Designing a nanobody against a Paenibacillaceae carrier protein

Let's begin with a lysine. It is the only positively charged residue at our site, and it sits on a helix among valines and isoleucines, with acidic residues nearby. It belongs to our target, a carrier domain-containing protein from Paenibacillaceae.

Here is the target: MIQLTKEQEIMGFLRKTIANLTENPALEQELEDDQLIQQAGMDSVRIIKLIVEIELNYEIAFDDDELLTENFATLKVIGEQINQKLGVSL

And here is the starting nanobody: EVQLVESGGGLVQAGGSLRLFCAASGFTFGDFIPAWLRQAPGKRREWVALIDYEGSTLYADSVKDRFTISRDNAKNTVSLQMNSLKPEDTAIYFCARINPNLGRLWGQGTQVTVSS

A model of the two together, with the target as the first chain:
Amino acid sequence: MIQLTKEQEIMGFLRKTIANLTENPALEQELEDDQLIQQAGMDSVRIIKLIVEIELNYEIAFDDDELLTENFATLKVIGEQINQKLGVSL
Amino acid sequence: EVQLVESGGGLVQAGGSLRLFCAASGFTFGDFIPAWLRQAPGKRREWVALIDYEGSTLYADSVKDRFTISRDNAKNTVSLQMNSLKPEDTAIYFCARINPNLGRLWGQGTQVTVSS
Repeated sequence: MIQLTKEQEIMGFLRKTIANLTENPALEQELEDDQLIQQAGMDSVRIIKLIVEIELNYEIAFDDDELLTENFATLKVIGEQINQKLGVSL
Repeated sequence: EVQLVESGGGLVQAGGSLRLFCAASGFTFGDFIPAWLRQAPGKRREWVALIDYEGSTLYADSVKDRFTISRDNAKNTVSLQMNSLKPEDTAIYFCARINPNLGRLWGQGTQVTVSS
């Protein structure tokens, strides 16, 4: 239950960042958790920029074998990746 | 074979400038996103800047407006112009390429030391 608040903060960060990267403010509220972000304007370059923003904001680093397009396909999957990096060392 | 080689590091006084260069061999930057990272003593490696093949850039907040990343596709190089350097910019600077399906490649790094 306490982790729900952390997960909501992660999802909010992702929505805001994607809205900025696509220059589409409406996406912050309209992007669904399981929607393919590629269909919302997130091409490979923007996905790389998102990964860098995540690593800077959370002070984490993804391993090379985690940098797969399917691991960053939806908000839900991206949130799972972040949770794993933040929780794995605990 | 596939390689990134950084150059241009050195010792500089605070407030000074340096320009770093990264040369790629075995591949062309045109298919990838080049970036600069740095690692200060006792700290984890952190992102500094990246540039896409359309020229759009992303900078860490701590270097924004002081550092400029550039690419030269004809020379297959990337550079980092560093102005108004501070002692906290002291680090080993690494050039990198990023591809979500191929992982990251980086060089051996070049030392930048900013004295107060």

Numbering runs sequentially along each chain, without an antibody scheme. Every structure here, and every gain, loss or lack of change in binding, is a computed estimate rather than a measurement.

Our first edit is R104M, in the nanobody's CDR3 loop, and the predicted effect is positive. Arg104 forms a salt bridge with the target's Glu55 and rests against its Leu67; methionine keeps only the nonpolar contact. Meanwhile, binder Leu102 settles against target Thr69, and binder Trp106 gains a hydrogen bond to target Asp64, which may outweigh the lost bridge. This becomes the working design, the one we build on.

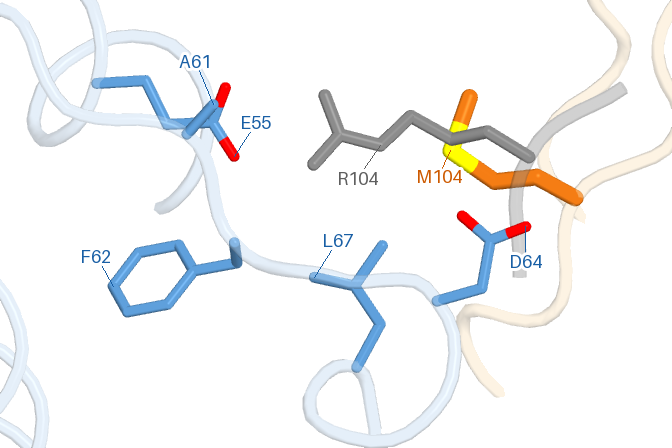
R104M beside target Glu55, Asp64 and Leu67, with the old side chain gray, the new one orange and target residues blue. Throughout, dashed lines are the polar contacts of just the one model drawn; a bond that most other predictions lack is treated as absent in the text.

In CDR1 we try I33V. This design is predicted to bind far more weakly. Ile33 lies against the target's Val45 and Ile48, and with valine the nanobody cannot be placed reliably. In this version of the loop, even one methyl group seems to matter. We keep isoleucine.

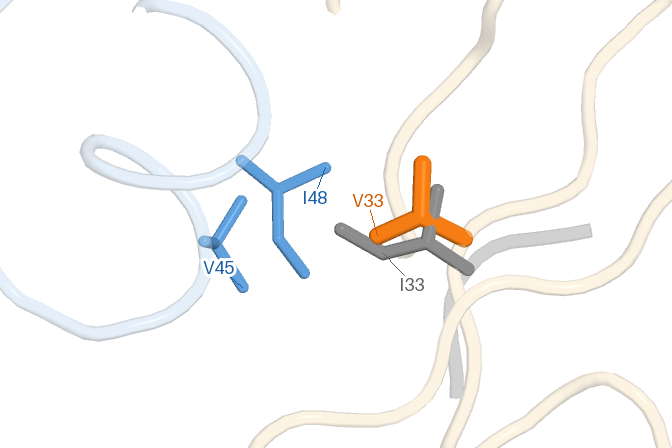
I33V beside target Val45 and Ile48.

Next, D52V in CDR2 comes with N101Q, L102M and G103L in CDR3. The predicted effect is strongly negative. In the working design, Asp52 pairs with target Lys49, while Leu102 nestles among target Ile48, Ile51, Leu67, Leu68, Thr69 and Phe72. Binder Asn101 and Gly103 only graze the surface. The variant has no dependable binding geometry, and we cannot blame any single edit.

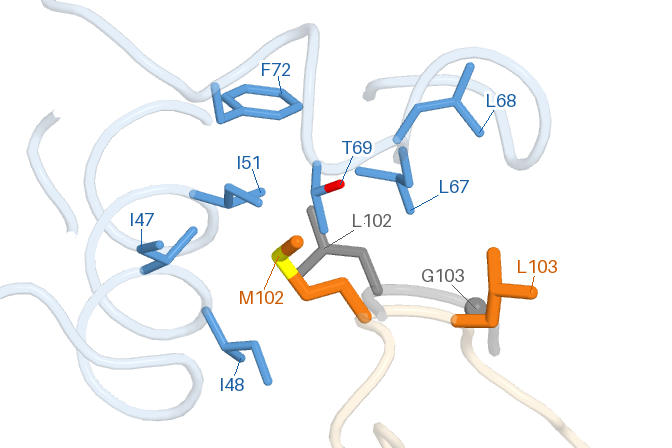
L102M and G103L laid onto the earlier pose, near target Ile48, Ile51, Leu67 and Phe72.

With I33A, the nanobody is predicted to bind much more weakly, and its placement is uncertain. Alanine's lone methyl presumably cannot cover the target's Val45 and Ile48 as isoleucine does.

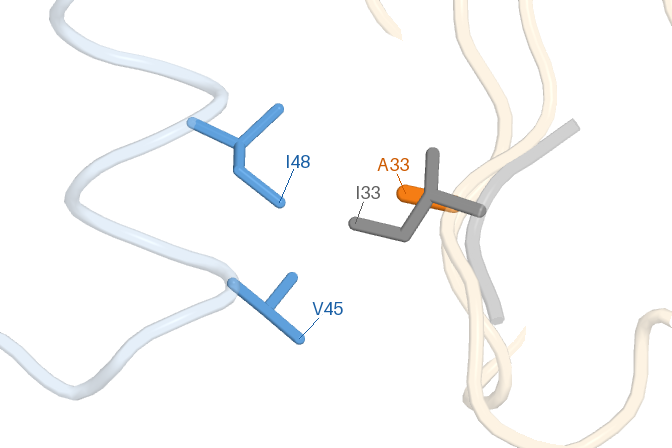
I33A beside target Val45 and Ile48.

What about I33S? The predicted effect is again large and negative, with no convincing complex. Serine is both short and polar, probably a poor replacement against those same two hydrocarbon side chains. The working design still carries only R104M.

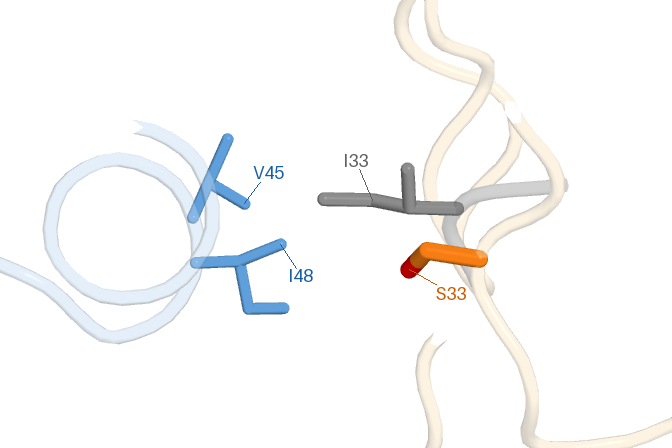
I33S beside target Val45 and Ile48.

Moving to CDR2, L58W gives a design predicted to bind more weakly. Leu58 lies along the target's Lys49 and Glu53. Tryptophan instead leans on target Val52 and Leu56 and hydrogen-bonds to Glu53. Farther off, the backbone of binder Pro100 gains a hydrogen bond to target Ser44, but binder Leu102 loses target Ile51 and Phe72. The bulky ring may shift the nanobody at the expense of CDR3 packing, and leucine stays.

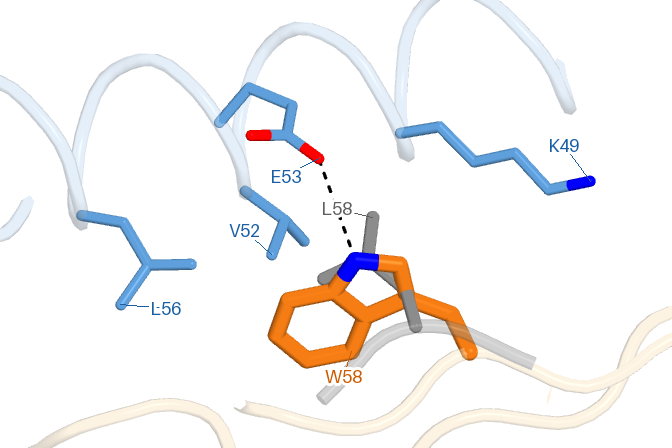
L58W among target Lys49, Val52, Glu53 and Leu56.

Now take I98V and G103Q together, both in CDR3. The resulting design is predicted to bind more tightly. Valine preserves isoleucine's contact with target Ile48. Glycine brushes target Leu67, whereas glutamine has no steady partner in this model. Binder Arg44 picks up target Ala61, while binder Asp52 loses target Val45 and binder Ser56 loses its hydrogen bond to target Lys49. These contacts don't readily explain the gain, but both edits enter the working design.

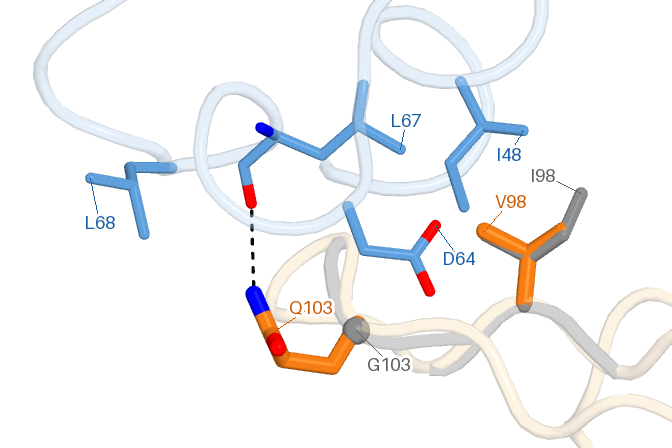
I98V and G103Q with target Ile48, Asp64, Leu67 and Leu68.

The next design combines F32Y, I33V and P34M in CDR1 with M104R, and its predicted effect is positive. Binder positions 32 and 34 make no steady target contact before or after. Val33 reaches the target's Val45 and Ile48, where Ile33 by now touches only Val45. The restored Arg104 keeps target Leu67, hydrogen-bonds to the backbone of Phe62 and forms a salt bridge, this time with Asp64. Binder Asp52 regains target Val45, and binder Ala60 meets target Leu56.

Notice that I33V, so costly earlier, is tolerated here. Perhaps its altered neighbours reshape the loop, though no design isolates that effect. We carry all four edits forward.

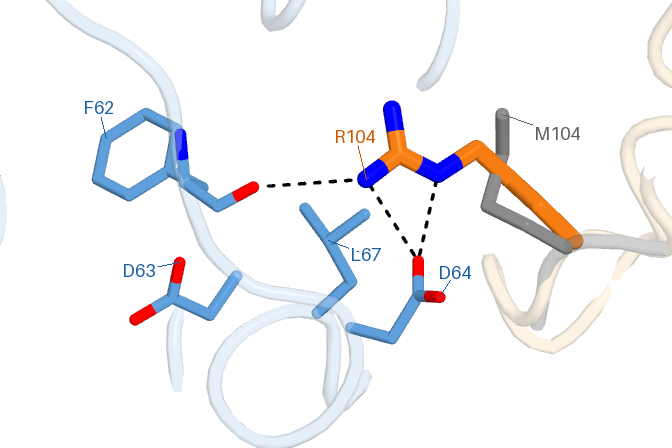
M104R beside target Phe62, Asp63, Asp64 and Leu67.

Staying in CDR1, we make F29I, and the nanobody is predicted to bind more tightly. Neither phenylalanine nor isoleucine makes lasting contact with the target, so the interface offers no explanation; an effect on loop shape is possible. The edit joins the working design.

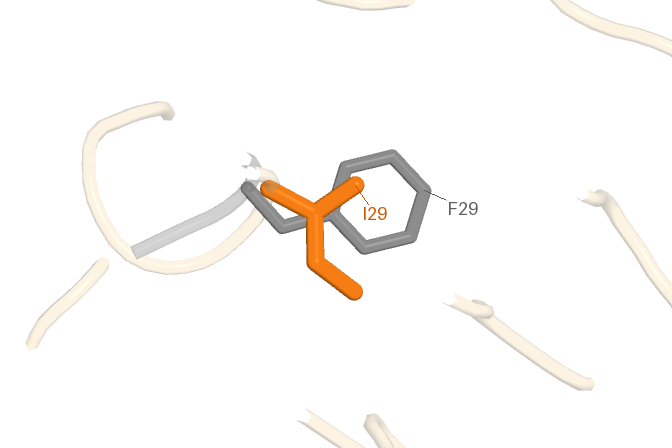
F29I, with no target residue near enough to draw.

Then come V33F, L58Q, L102W and R104V, spread over all three loops. The predicted effect is strongly negative, and no reliable complex emerges. Each edit replaces a side chain that touches the target: Val33 at Val45 and Ile48, Leu58 around Val52, Leu102 around Ile51, and Arg104 at Asp64. Crowding by the rings, added polarity or the missing charge could each contribute.

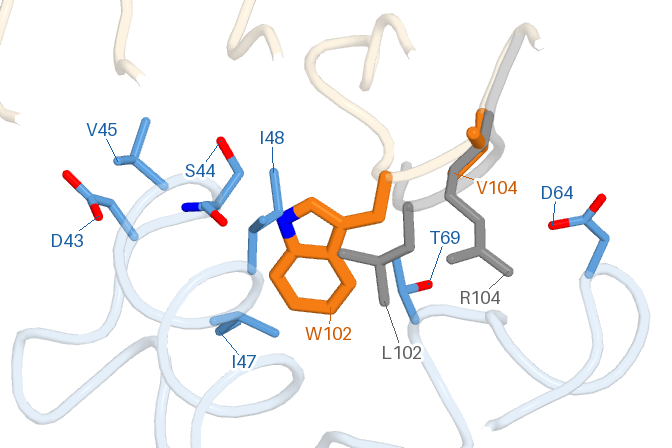
L102W and R104V laid onto the earlier pose, near target Ile47, Ile48, Asp64 and Thr69.

We revisit L58W on the current working design, and predicted binding is about unchanged. Leucine's packing against target Lys49, Val52 and Glu53 gives way to packing against Val52 and Leu56, plus a hydrogen bond to Glu53. Binder Ala60 loses target Leu56, but this time binder Leu102 gains target Phe72. It looks like an even trade, and we retain leucine.

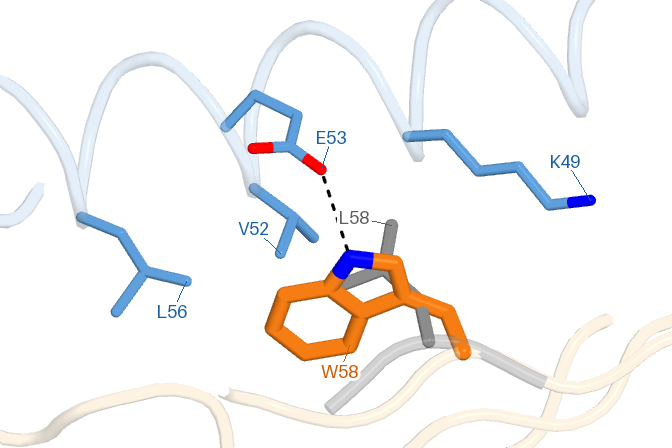
L58W with target Lys49, Val52, Glu53 and Leu56.

Pairing S56F in CDR2 with V98I in CDR3 has a negative predicted effect. Phenylalanine, like serine, only skims target Lys49, and isoleucine, like valine, sits against target Ile48. Such similar contacts tell us neither the cause nor which edit is responsible. Neither is kept.

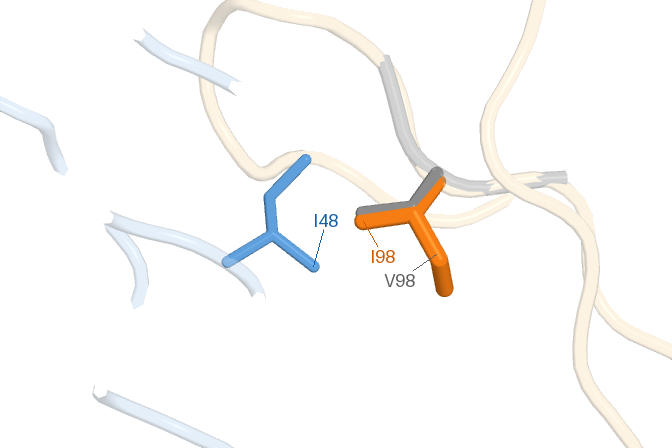
V98I beside target Ile48.

Suppose we introduce a charge with L58D. That design is predicted to bind more weakly. Aspartate forms a salt bridge with target Lys49 but gives up leucine's packing on Lys49, Val52 and Glu53. Elsewhere, binder Leu102 gains target Phe72, and binder Ala60 loses target Leu56. The ion pair apparently cannot repay the lost nonpolar surface, and the target's Glu53 may also repel the new acid.

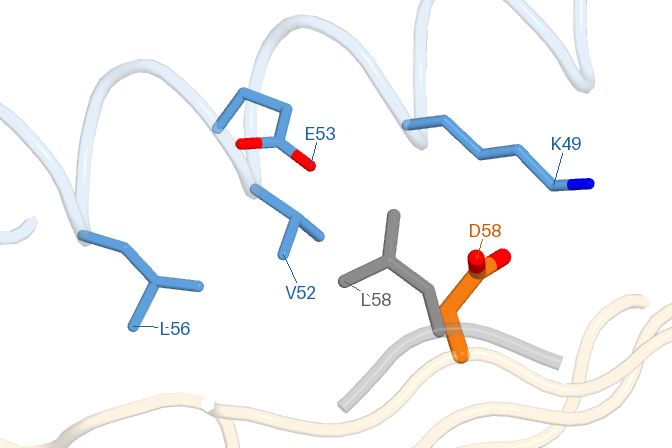
L58D among target Lys49, Val52, Glu53 and Leu56.

For L102P, back in CDR3, the predicted effect is sharply negative. Leu102 fits against the target's Ile47, Ile51, Leu67 and Thr69; with proline, there is no trustworthy arrangement to inspect. Proline has less reach and constrains the backbone, and either could disrupt that fit.

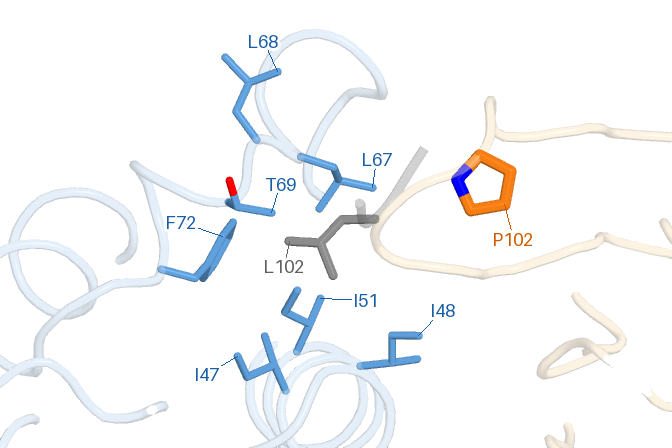
L102P laid onto the earlier pose, near target Ile47, Ile51, Leu67 and Thr69.

Now consider D52Q in CDR2. The nanobody is predicted to bind far more weakly. Asp52 touches target Val45 and forms the salt bridge to Lys49, our opening lysine. Glutamine is longer and neutral, and the variant finds no well-defined position. This suggests that the charge pair matters, although size may contribute too.

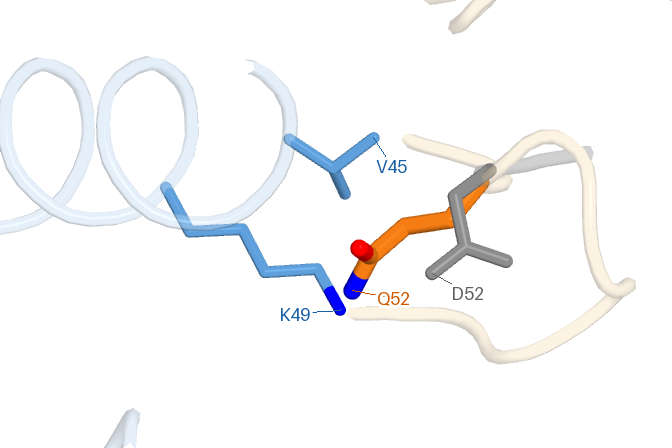
D52Q laid onto the earlier pose, beside target Val45 and Lys49.

With L102F, the predicted effect is neutral. Phenylalanine retains leucine's partners and also reaches the target's Ser44, Ile48, Leu68 and Phe72. There seems to be room for a ring, but touching more residues need not improve the fit. The working design keeps leucine.

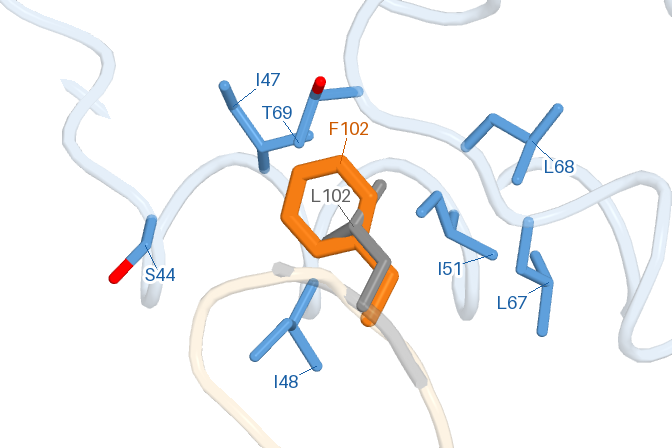
L102F among target Ser44, Ile47, Ile48, Ile51 and Leu67.

Y53F in CDR2 arrives together with L102V, and this design is predicted to bind much more weakly. Tyr53 rests on target Val45, while phenylalanine has no steady contact. Val102 retains just a glancing touch on target Leu67. Binder Arg44 loses target Ala61, and binder Gln103 loses the hydrogen bonds it has by now formed to the backbone of target Asp64 and Leu67. Valine may be too short to anchor CDR3, but we cannot separate that from the loss of tyrosine's hydroxyl.

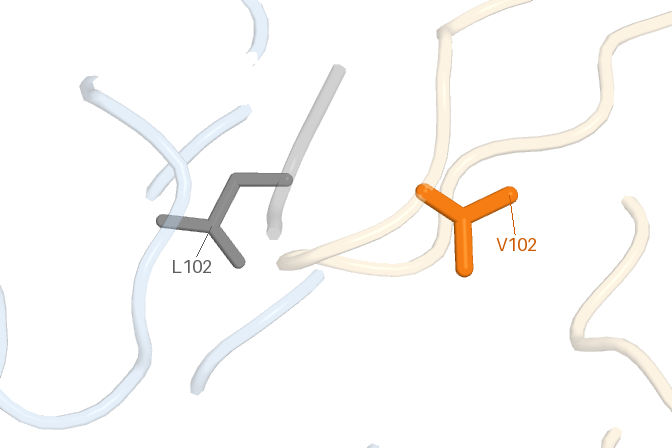
L102V, with the old binder laid onto the new pose and no target residue near enough to draw.

The best design overall is therefore the one we reach with F29I, and it is predicted to bind far more tightly than the start, with a confidently modelled interface. It carries F29I, F32Y, I33V, P34M, I98V and G103Q, with position 104 back to arginine.

Here is its sequence: EVQLVESGGGLVQAGGSLRLFCAASGFTIGDYVMAWLRQAPGKRREWVALIDYEGSTLYADSVKDRFTISRDNAKNTVSLQMNSLKPEDTAIYFCARVNPNLQRLWGQGTQVTVSS

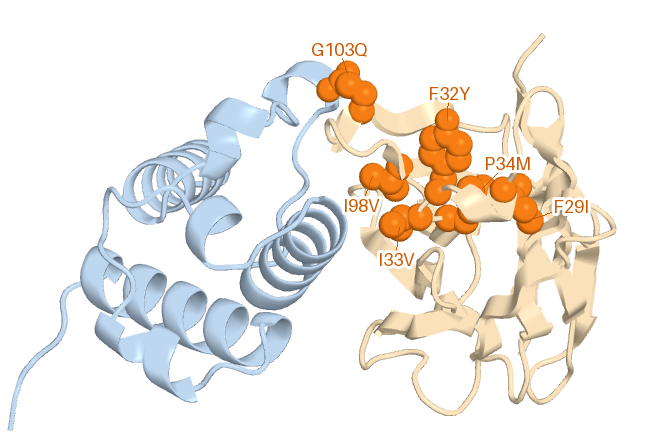
The final complex, with the target pale blue, the nanobody pale orange and side chains that differ from the start as orange spheres.

So what does this target want? The predictions favor nonpolar cover for its helical face, with polar partners around the edge. At binder position 102 they favor leucine or phenylalanine against target Ile47, Ile51 and Leu67. They favor aspartate at binder position 52, opposite target Lys49, and leucine at 58, where tryptophan at best breaks even. Binder Val33, Tyr53 and Val98 together cover target Val45 and Ile48, though valine at 33 is favored only alongside other edits.

Around that core, binder Gln103, Arg104 and Trp106 offer hydrogen bonds and a positive charge to the target's Asp64 region. From the framework, Arg44 bonds to the backbone of target Glu59, and Trp47 to target Glu55. Away from the contacts, isoleucine is preferred to phenylalanine at binder position 29.

The predictions advise against giving the binder alanine or serine at 33, glutamine at 52, aspartate at 58 or proline at 102, and they cast doubt on valine at 102. They also favor judging each edit in its setting, since the same side chain can fare differently once the loops around it change.